Q: An arginine on one strand of the target stands out, met by aspartates from the antibody's heavy chain. The target is a PRC-barrel domain-containing protein from Halobacteria, and the binder is an Fv.

Target: MTVELSKGDREKTVVSGNERIGVVTDVRGGRAYVDPEWDNVDEGLRETLDWTEDDDAHTVEESAFATAQNDELRLRSDLF

Starting Fv: VH: EVQLVQSGAEVKKPGSSVKVSCKASGGTFSDYEISWVRQAPGQGLEWMGGIDNDDGSPNYAQKFQGRVTITADESTSTAYMELSSLRSEDTAVYYCARNDLISKKSNGHSWGQGTLVTVSS VL: NFMLTQPHSVSESPGKTVTISCTRSSGSISYSHVYWYQQRPGSAPTTVIYRYNKRASGVPDRFSGSIDSSSNSASLTISGLKTEDEADYYCQSYDSSTDTYVFGGGTKLTVL

Here is the predicted structure of the unmutated complex.
Amino acid sequence: MTVELSKGDREKTVVSGNERIGVVTDVRGGRAYVDPEWDNVDEGLRETLDWTEDDDAHTVEESAFATAQNDELRLRSDLF
Amino acid sequence: EVQLVQSGAEVKKPGSSVKVSCKASGGTFSDYEISWVRQAPGQGLEWMGGIDNDDGSPNYAQKFQGRVTITADESTSTAYMELSSLRSEDTAVYYCARNDLISKKSNGHSWGQGTLVTVSS
Amino acid sequence: NFMLTQPHSVSESPGKTVTISCTRSSGSISYSHVYWYQQRPGSAPTTVIYRYNKRASGVPDRFSGSIDSSSNSASLTISGLKTEDEADYYCQSYDSSTDTYVFGGGTKLTVL
């Protein structure tokens, strides 16, 4: 399973299960920078991603994605 | 506070080039992209292209491919847009806009004041 | 490539509600790729809505954004219209296949 992120993944929606959890604003060094949709990021997902609302930036490593198709980047279900 | 200050108005002849500057203050240069948007008199906004300051990689609207060059200088926190082979229909106000790619403070409020470029014989 | 179509003008009375549409010509309109800008005469644009429904800092909550996938369009809705809302409004979206941005043609809002 080898999702490779690139700058072409900017503006894609990050999804987990049925939830749209944010939008990719940039990709750097195999890492997606995400503008979160906080209402859709439950506490379990916040712990998994190590996201706190007060953080200056929110990232997802490319290894955390299962698929990168169309306008979506889907998180792996086995991260939980 | 983020400010974008653009270079002053220019009057150019057809066939020449213009280079507009956009100095950004505040924040970390590599965290931003700079977009260039123009507006002809009485017309709407038209995206021309942009540059990702992380890797200096520009992208351009197809309409302007081959005539526009967008660059950035990290040492001065300044982006540039050069439009060549000017025609009268290139008369417009040219805006730069800064978007923070990394920080949650990105909201598109950082627009330059605009630079009027008039192309006339 | 796609186009974004907006009505050329809309008008409504103070205190009322107006909706400005933004219809994508090809491909599905995306929840992550809709922005709305306000431009008052003689001024640079300012951001009102990003990511289809998020208000930019300082924007009143009477401004809201939405998407209707069945009509393949986004909408900017302004309730409780005030005379200071009189401006041009532009939608913008992103074409991920070309890594480029597209503006709608703009809508002149008149508050009568």

How do the two meet?

A: That arginine is target R28, which forms salt bridges with heavy-chain D31 and D54, while the light chain covers target E11 and V23. Numbering is sequential along each chain, not by an antibody scheme. Structures and effects alike come from comparing computed models of the interface, not from measurement.

Q: The first step is light-chain D99→K, in CDR-L3. What happens?

A: The calculation favors it, so it enters the working design. The aspartate grazes target R10 and the lysine only brushes G8, which explains little. Elsewhere, heavy-chain K105 gains a salt bridge with target D56, which may help, while light-chain S32 loses its hydrogen bond to target T13.

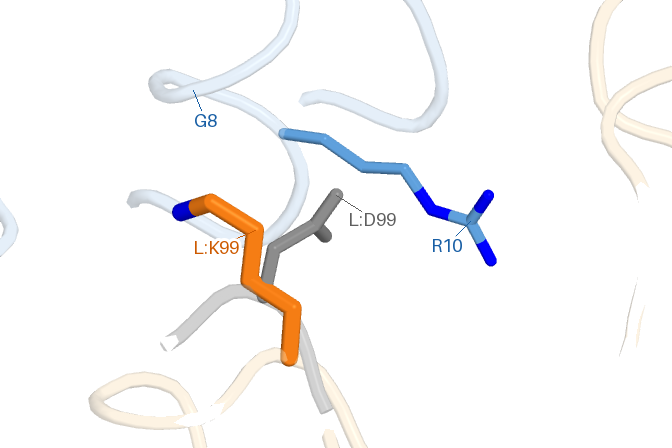
Light-chain D99→K, with the old side chain gray, the new one orange, and target G8 and R10 blue. Throughout, dashed lines are the polar contacts of just the one model drawn; the text counts only contacts that most of the models share.

Q: And light-chain Y101→W, in the same loop?

A: The modelled interface improves, and the mutation is kept. The tyrosine's hydrogen bond to target R10 gives way to tryptophan packing against E11, and light-chain S32 regains its bond to target T13. The broader ring probably covers the glutamate's carbon stem better.

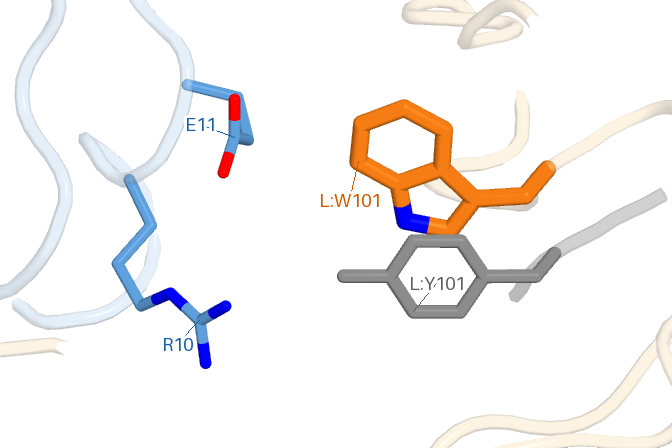
Light-chain Y101→W beside target R10 and E11.

Q: What about light-chain Y31→S, in CDR-L1?

A: It scores below the working design and is dropped. Tyrosine rests against target R20, whereas serine meets D71 instead. Losing a ring against the arginine may be the cost, though heavy-chain CDR-H3 also loses contacts with target T25, D54 and D56.

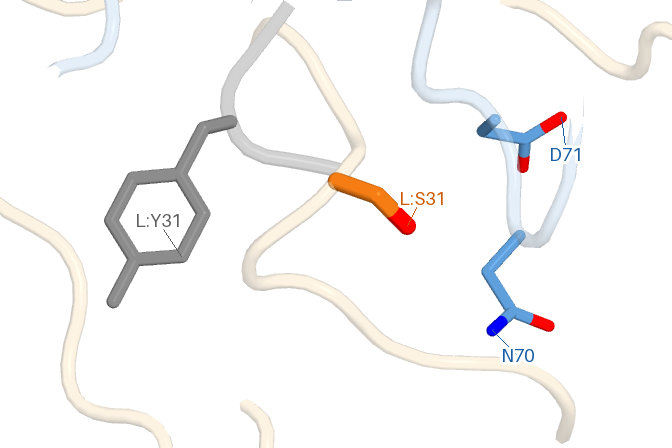
Light-chain Y31→S near target N70 and D71, with the old binder laid onto the new pose.

Q: How does heavy-chain I102→R fare, in CDR-H3?

A: Predicted affinity is far lower, so isoleucine stays. It lies against target D26, R28 and Y33, and arginine retains only Y33. A compact, uncharged side chain seems better suited beside the positive R28.

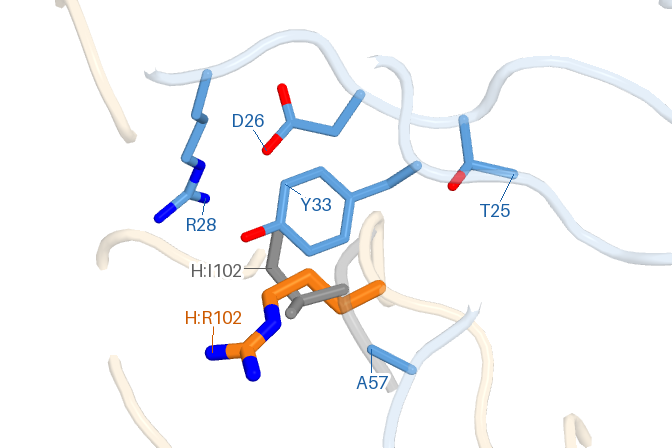
Heavy-chain I102→R among target D26, R28 and Y33.

Q: What does light-chain Y31→R do?

A: It is strongly disfavored and set aside. The tyrosine's packing against target R20 dwindles to a glancing touch, plausibly because the arginines repel. Heavy-chain CDR-H3 loses the same contacts as with serine here, so the cause may not be purely local.

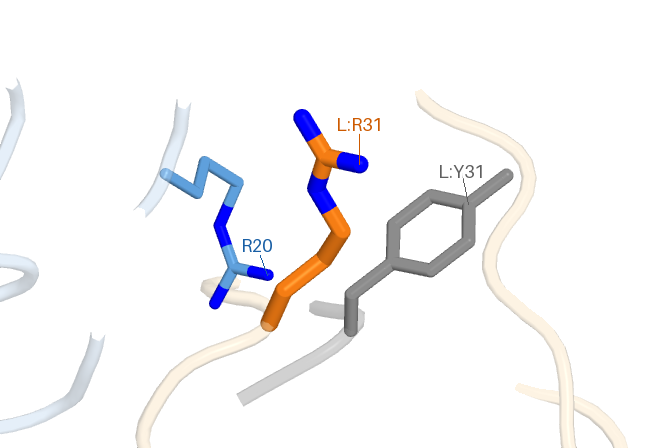
Light-chain Y31→R next to target R20.

Q: And light-chain S96→L, in CDR-L3?

A: This is predicted to improve binding and is carried forward. Serine hydrogen-bonds to target D71, while leucine nestles against E11, K12 and D71. Charged residues have nonpolar stems, and covering them likely outweighs the lost bond. Light-chain K99 also shifts from hydrogen bonding to packing at target G8, and heavy-chain L101 and I102 give up some packing.

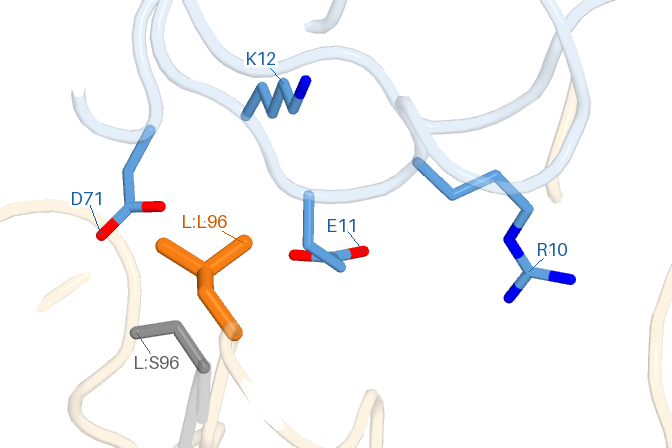
Light-chain S96→L with target R10, E11, K12 and D71.

Q: What of nearby light-chain Y94→L?

A: The modelled interface deteriorates, and tyrosine remains. Either side chain touches target E11, but with leucine, light-chain W101 no longer does. The tyrosine may help hold that tryptophan in place.

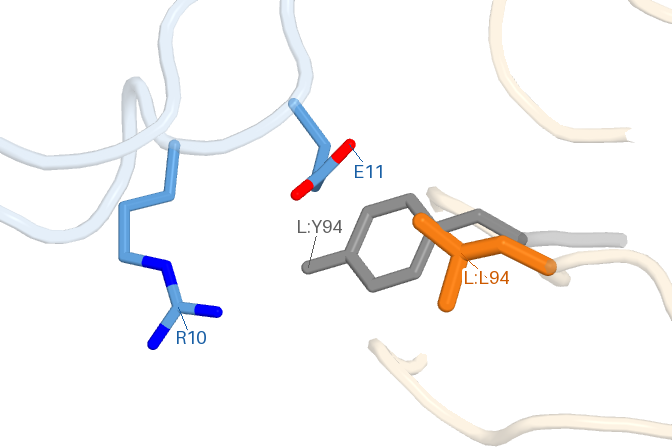
Light-chain Y94→L beside target R10 and E11.

Q: How about heavy-chain L101→S, in CDR-H3?

A: The calculation disfavors it, so it is not kept. Leucine leans on target D26 and hydrogen-bonds through its backbone to T25; serine merely skims T25. The larger side chain may seat the backbone for that bond.

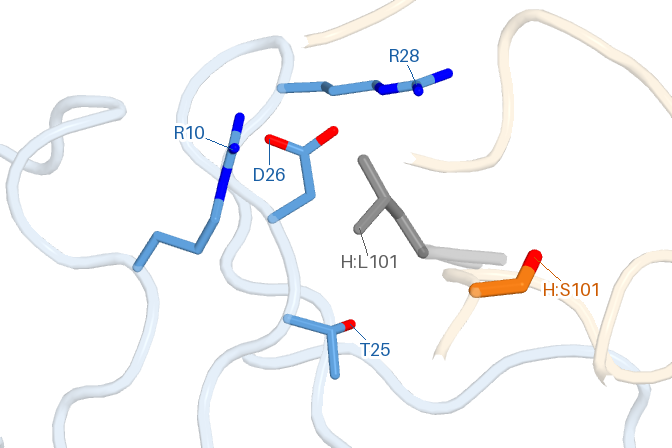
Heavy-chain L101→S near target T25 and D26.

Q: What follows from light-chain R51→T, in CDR-L2?

A: Predicted affinity is lower, and arginine stays. It forms salt bridges with target E11 and D35 and lies against V23, whereas threonine offers only a hydrogen bond to D35. Light-chain H33 also loses its hydrogen bonding to target E11. This acidic patch appears to suit a long, positive side chain.

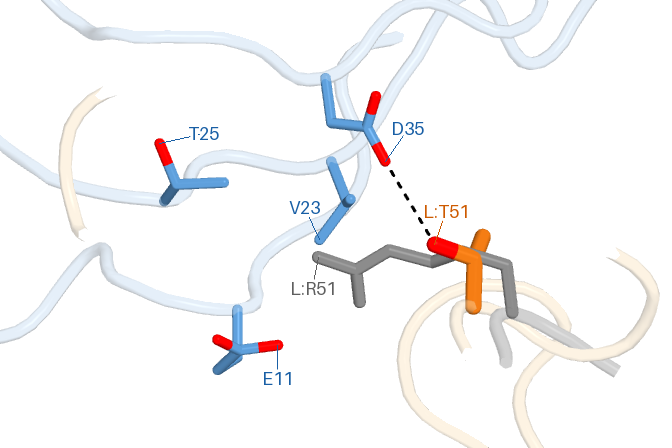
Light-chain R51→T with target E11, V23, T25 and D35.

Q: Heavy-chain I102→R returns, now with light-chain L96 present. What happens?

A: It scores below the working design and is again dropped. Here arginine keeps the isoleucine's packing against target R28 and Y33, adds D26, and hydrogen-bonds to Y33. But its positive charge sits close to R28, which may outweigh those gains.

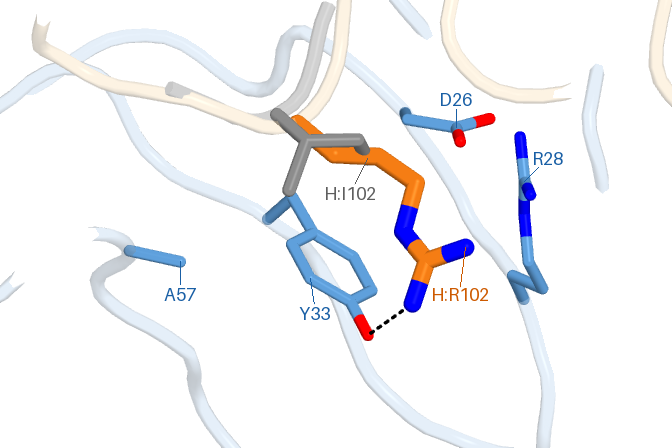
Heavy-chain I102→R amid target D26, R28, Y33 and A57.

Q: And heavy-chain D52→G, in CDR-H2?

A: It is predicted to impair binding severely and is discarded. Aspartate forms salt bridges with target K7 and R10, despite the like charge of D26 nearby. The glycine variant cannot be placed reliably on the target, so its contacts are unknown. Lost charge pairing and a looser loop are both plausible causes.

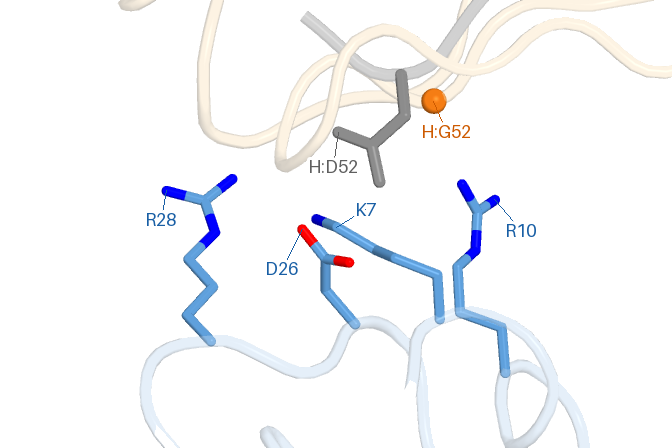
Heavy-chain D52→G laid onto the earlier design's pose, with target K7, R10, D26 and R28.

Q: What about heavy-chain G108→E, in CDR-H3?

A: The prediction is about level, and the working design stands. Neither residue makes steady contact with the target, which probably explains the indifference.

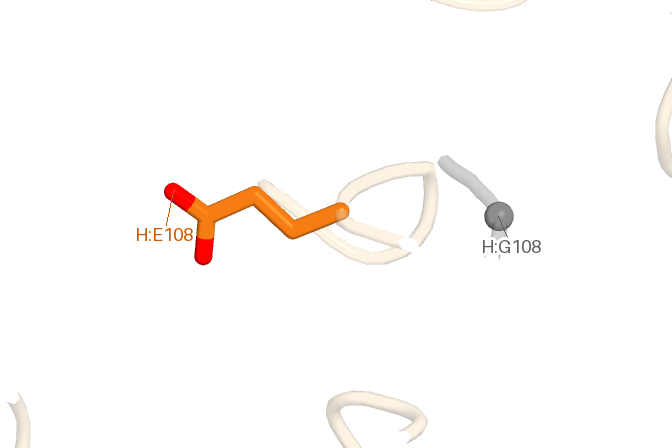
Heavy-chain G108→E, with the old binder laid onto the new pose and no target residue close enough to draw.

Q: How does the step to heavy-chain L101→N turn out?

A: It scores far below the working design, so leucine is retained. Asparagine preserves both the backbone bond to target T25 and the packing against D26, so the contacts do not explain the drop. Taken with serine, it suggests a preference for a nonpolar side chain.

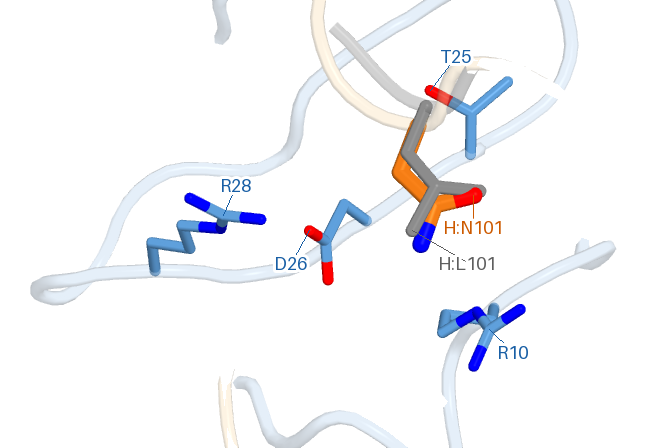
Heavy-chain L101→N near target T25 and D26.

Q: And heavy-chain I102→W?

A: The modelled interface deteriorates sharply, and the mutation is left behind. Tryptophan keeps the contact with target Y33 but loses R28. Like arginine, it may be too large for the space isoleucine occupies.

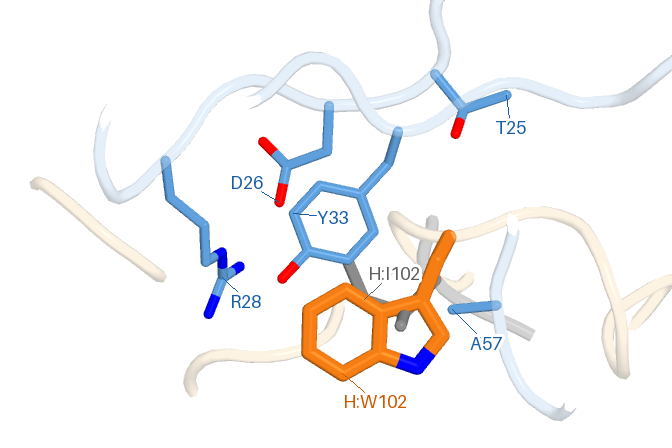
Heavy-chain I102→W among target D26, R28 and Y33.

Q: What does heavy-chain S30→A do, in CDR-H1?

A: Predicted affinity is essentially unchanged, and serine stays. The hydrogen bond to target R28 comes from the binder's backbone, so alanine makes it too.

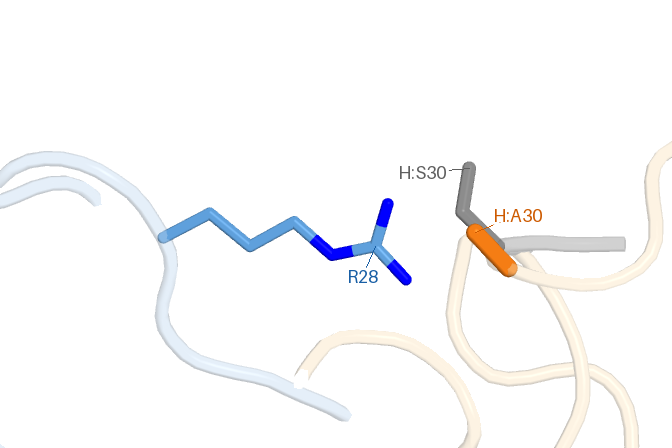
Heavy-chain S30→A next to target R28.

Q: What about heavy-chain D52→I?

A: It is disfavored by the calculation and not adopted. Isoleucine touches target K7 and R10 but cannot form the aspartate's salt bridges with them. Together with glycine, this suggests that filling the space is no substitute for negative charge.

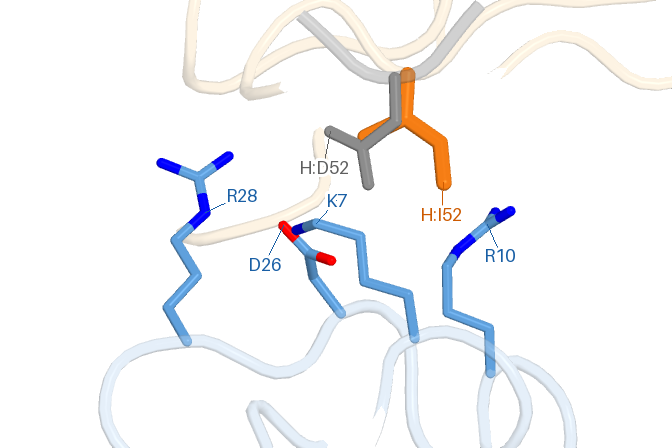
Heavy-chain D52→I with target K7, R10, D26 and R28.

Q: And heavy-chain K104→S, in CDR-H3?

A: It scores about the same, so lysine remains. Serine keeps the hydrogen bond to the backbone of target V34, loses packing against D35, and adds hydrogen bonds with H58 and the D56 backbone. The gains and losses may cancel.

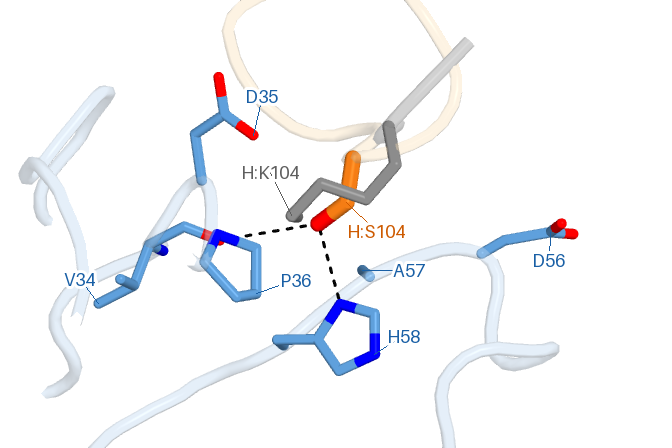
Heavy-chain K104→S near target V34, D35, D56 and H58.

Q: Which design comes out best overall?

A: The one carrying light-chain S96→L, D99→K and Y101→W, all in CDR-L3. It scores far above the start, and its interface is predicted with confidence.

Its sequence: VH: EVQLVQSGAEVKKPGSSVKVSCKASGGTFSDYEISWVRQAPGQGLEWMGGIDNDDGSPNYAQKFQGRVTITADESTSTAYMELSSLRSEDTAVYYCARNDLISKKSNGHSWGQGTLVTVSS VL: NFMLTQPHSVSESPGKTVTISCTRSSGSISYSHVYWYQQRPGSAPTTVIYRYNKRASGVPDRFSGSIDSSSNSASLTISGLKTEDEADYYCQSYDLSTKTWVFGGGTKLTVL

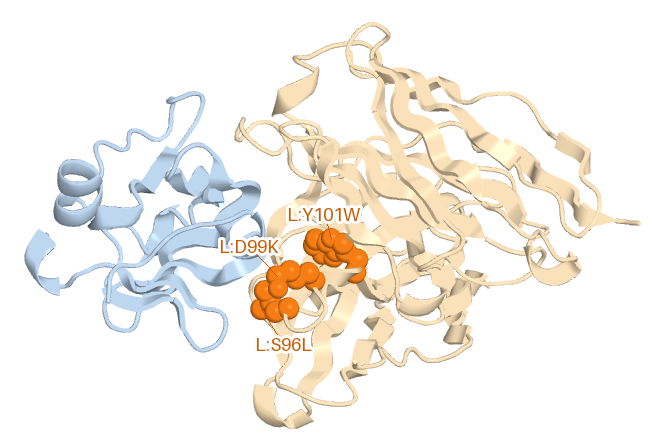
The whole final complex, with the target pale blue, the binder pale orange and the side chains that differ from the start as orange spheres.

Q: What does this target want from a binder?

A: The predictions favor acidic residues facing target K7, R10 and R28. Heavy-chain D52 is the tested case, with D31, E33 and D54 also forming salt bridges there. Beside target D26 and Y33, they favor medium-sized aliphatic side chains at heavy-chain L101 and I102.

Around target E11, they favor broad packing from light-chain Y94, L96 and W101, plus the positive light-chain R51 reaching target E11 and D35. Light-chain Y31 suits target R20, and lysine is preferred to aspartate at light-chain 99, for less obvious reasons.

Heavy-chain positions 30, 104 and 108 tolerate the mutations tried. What the predictions discourage is removing the charge at heavy-chain 52 or light-chain 51, replacing the rings at light-chain 31 or 94, making heavy-chain 101 polar, or putting a bulky or positive side chain at heavy-chain 102.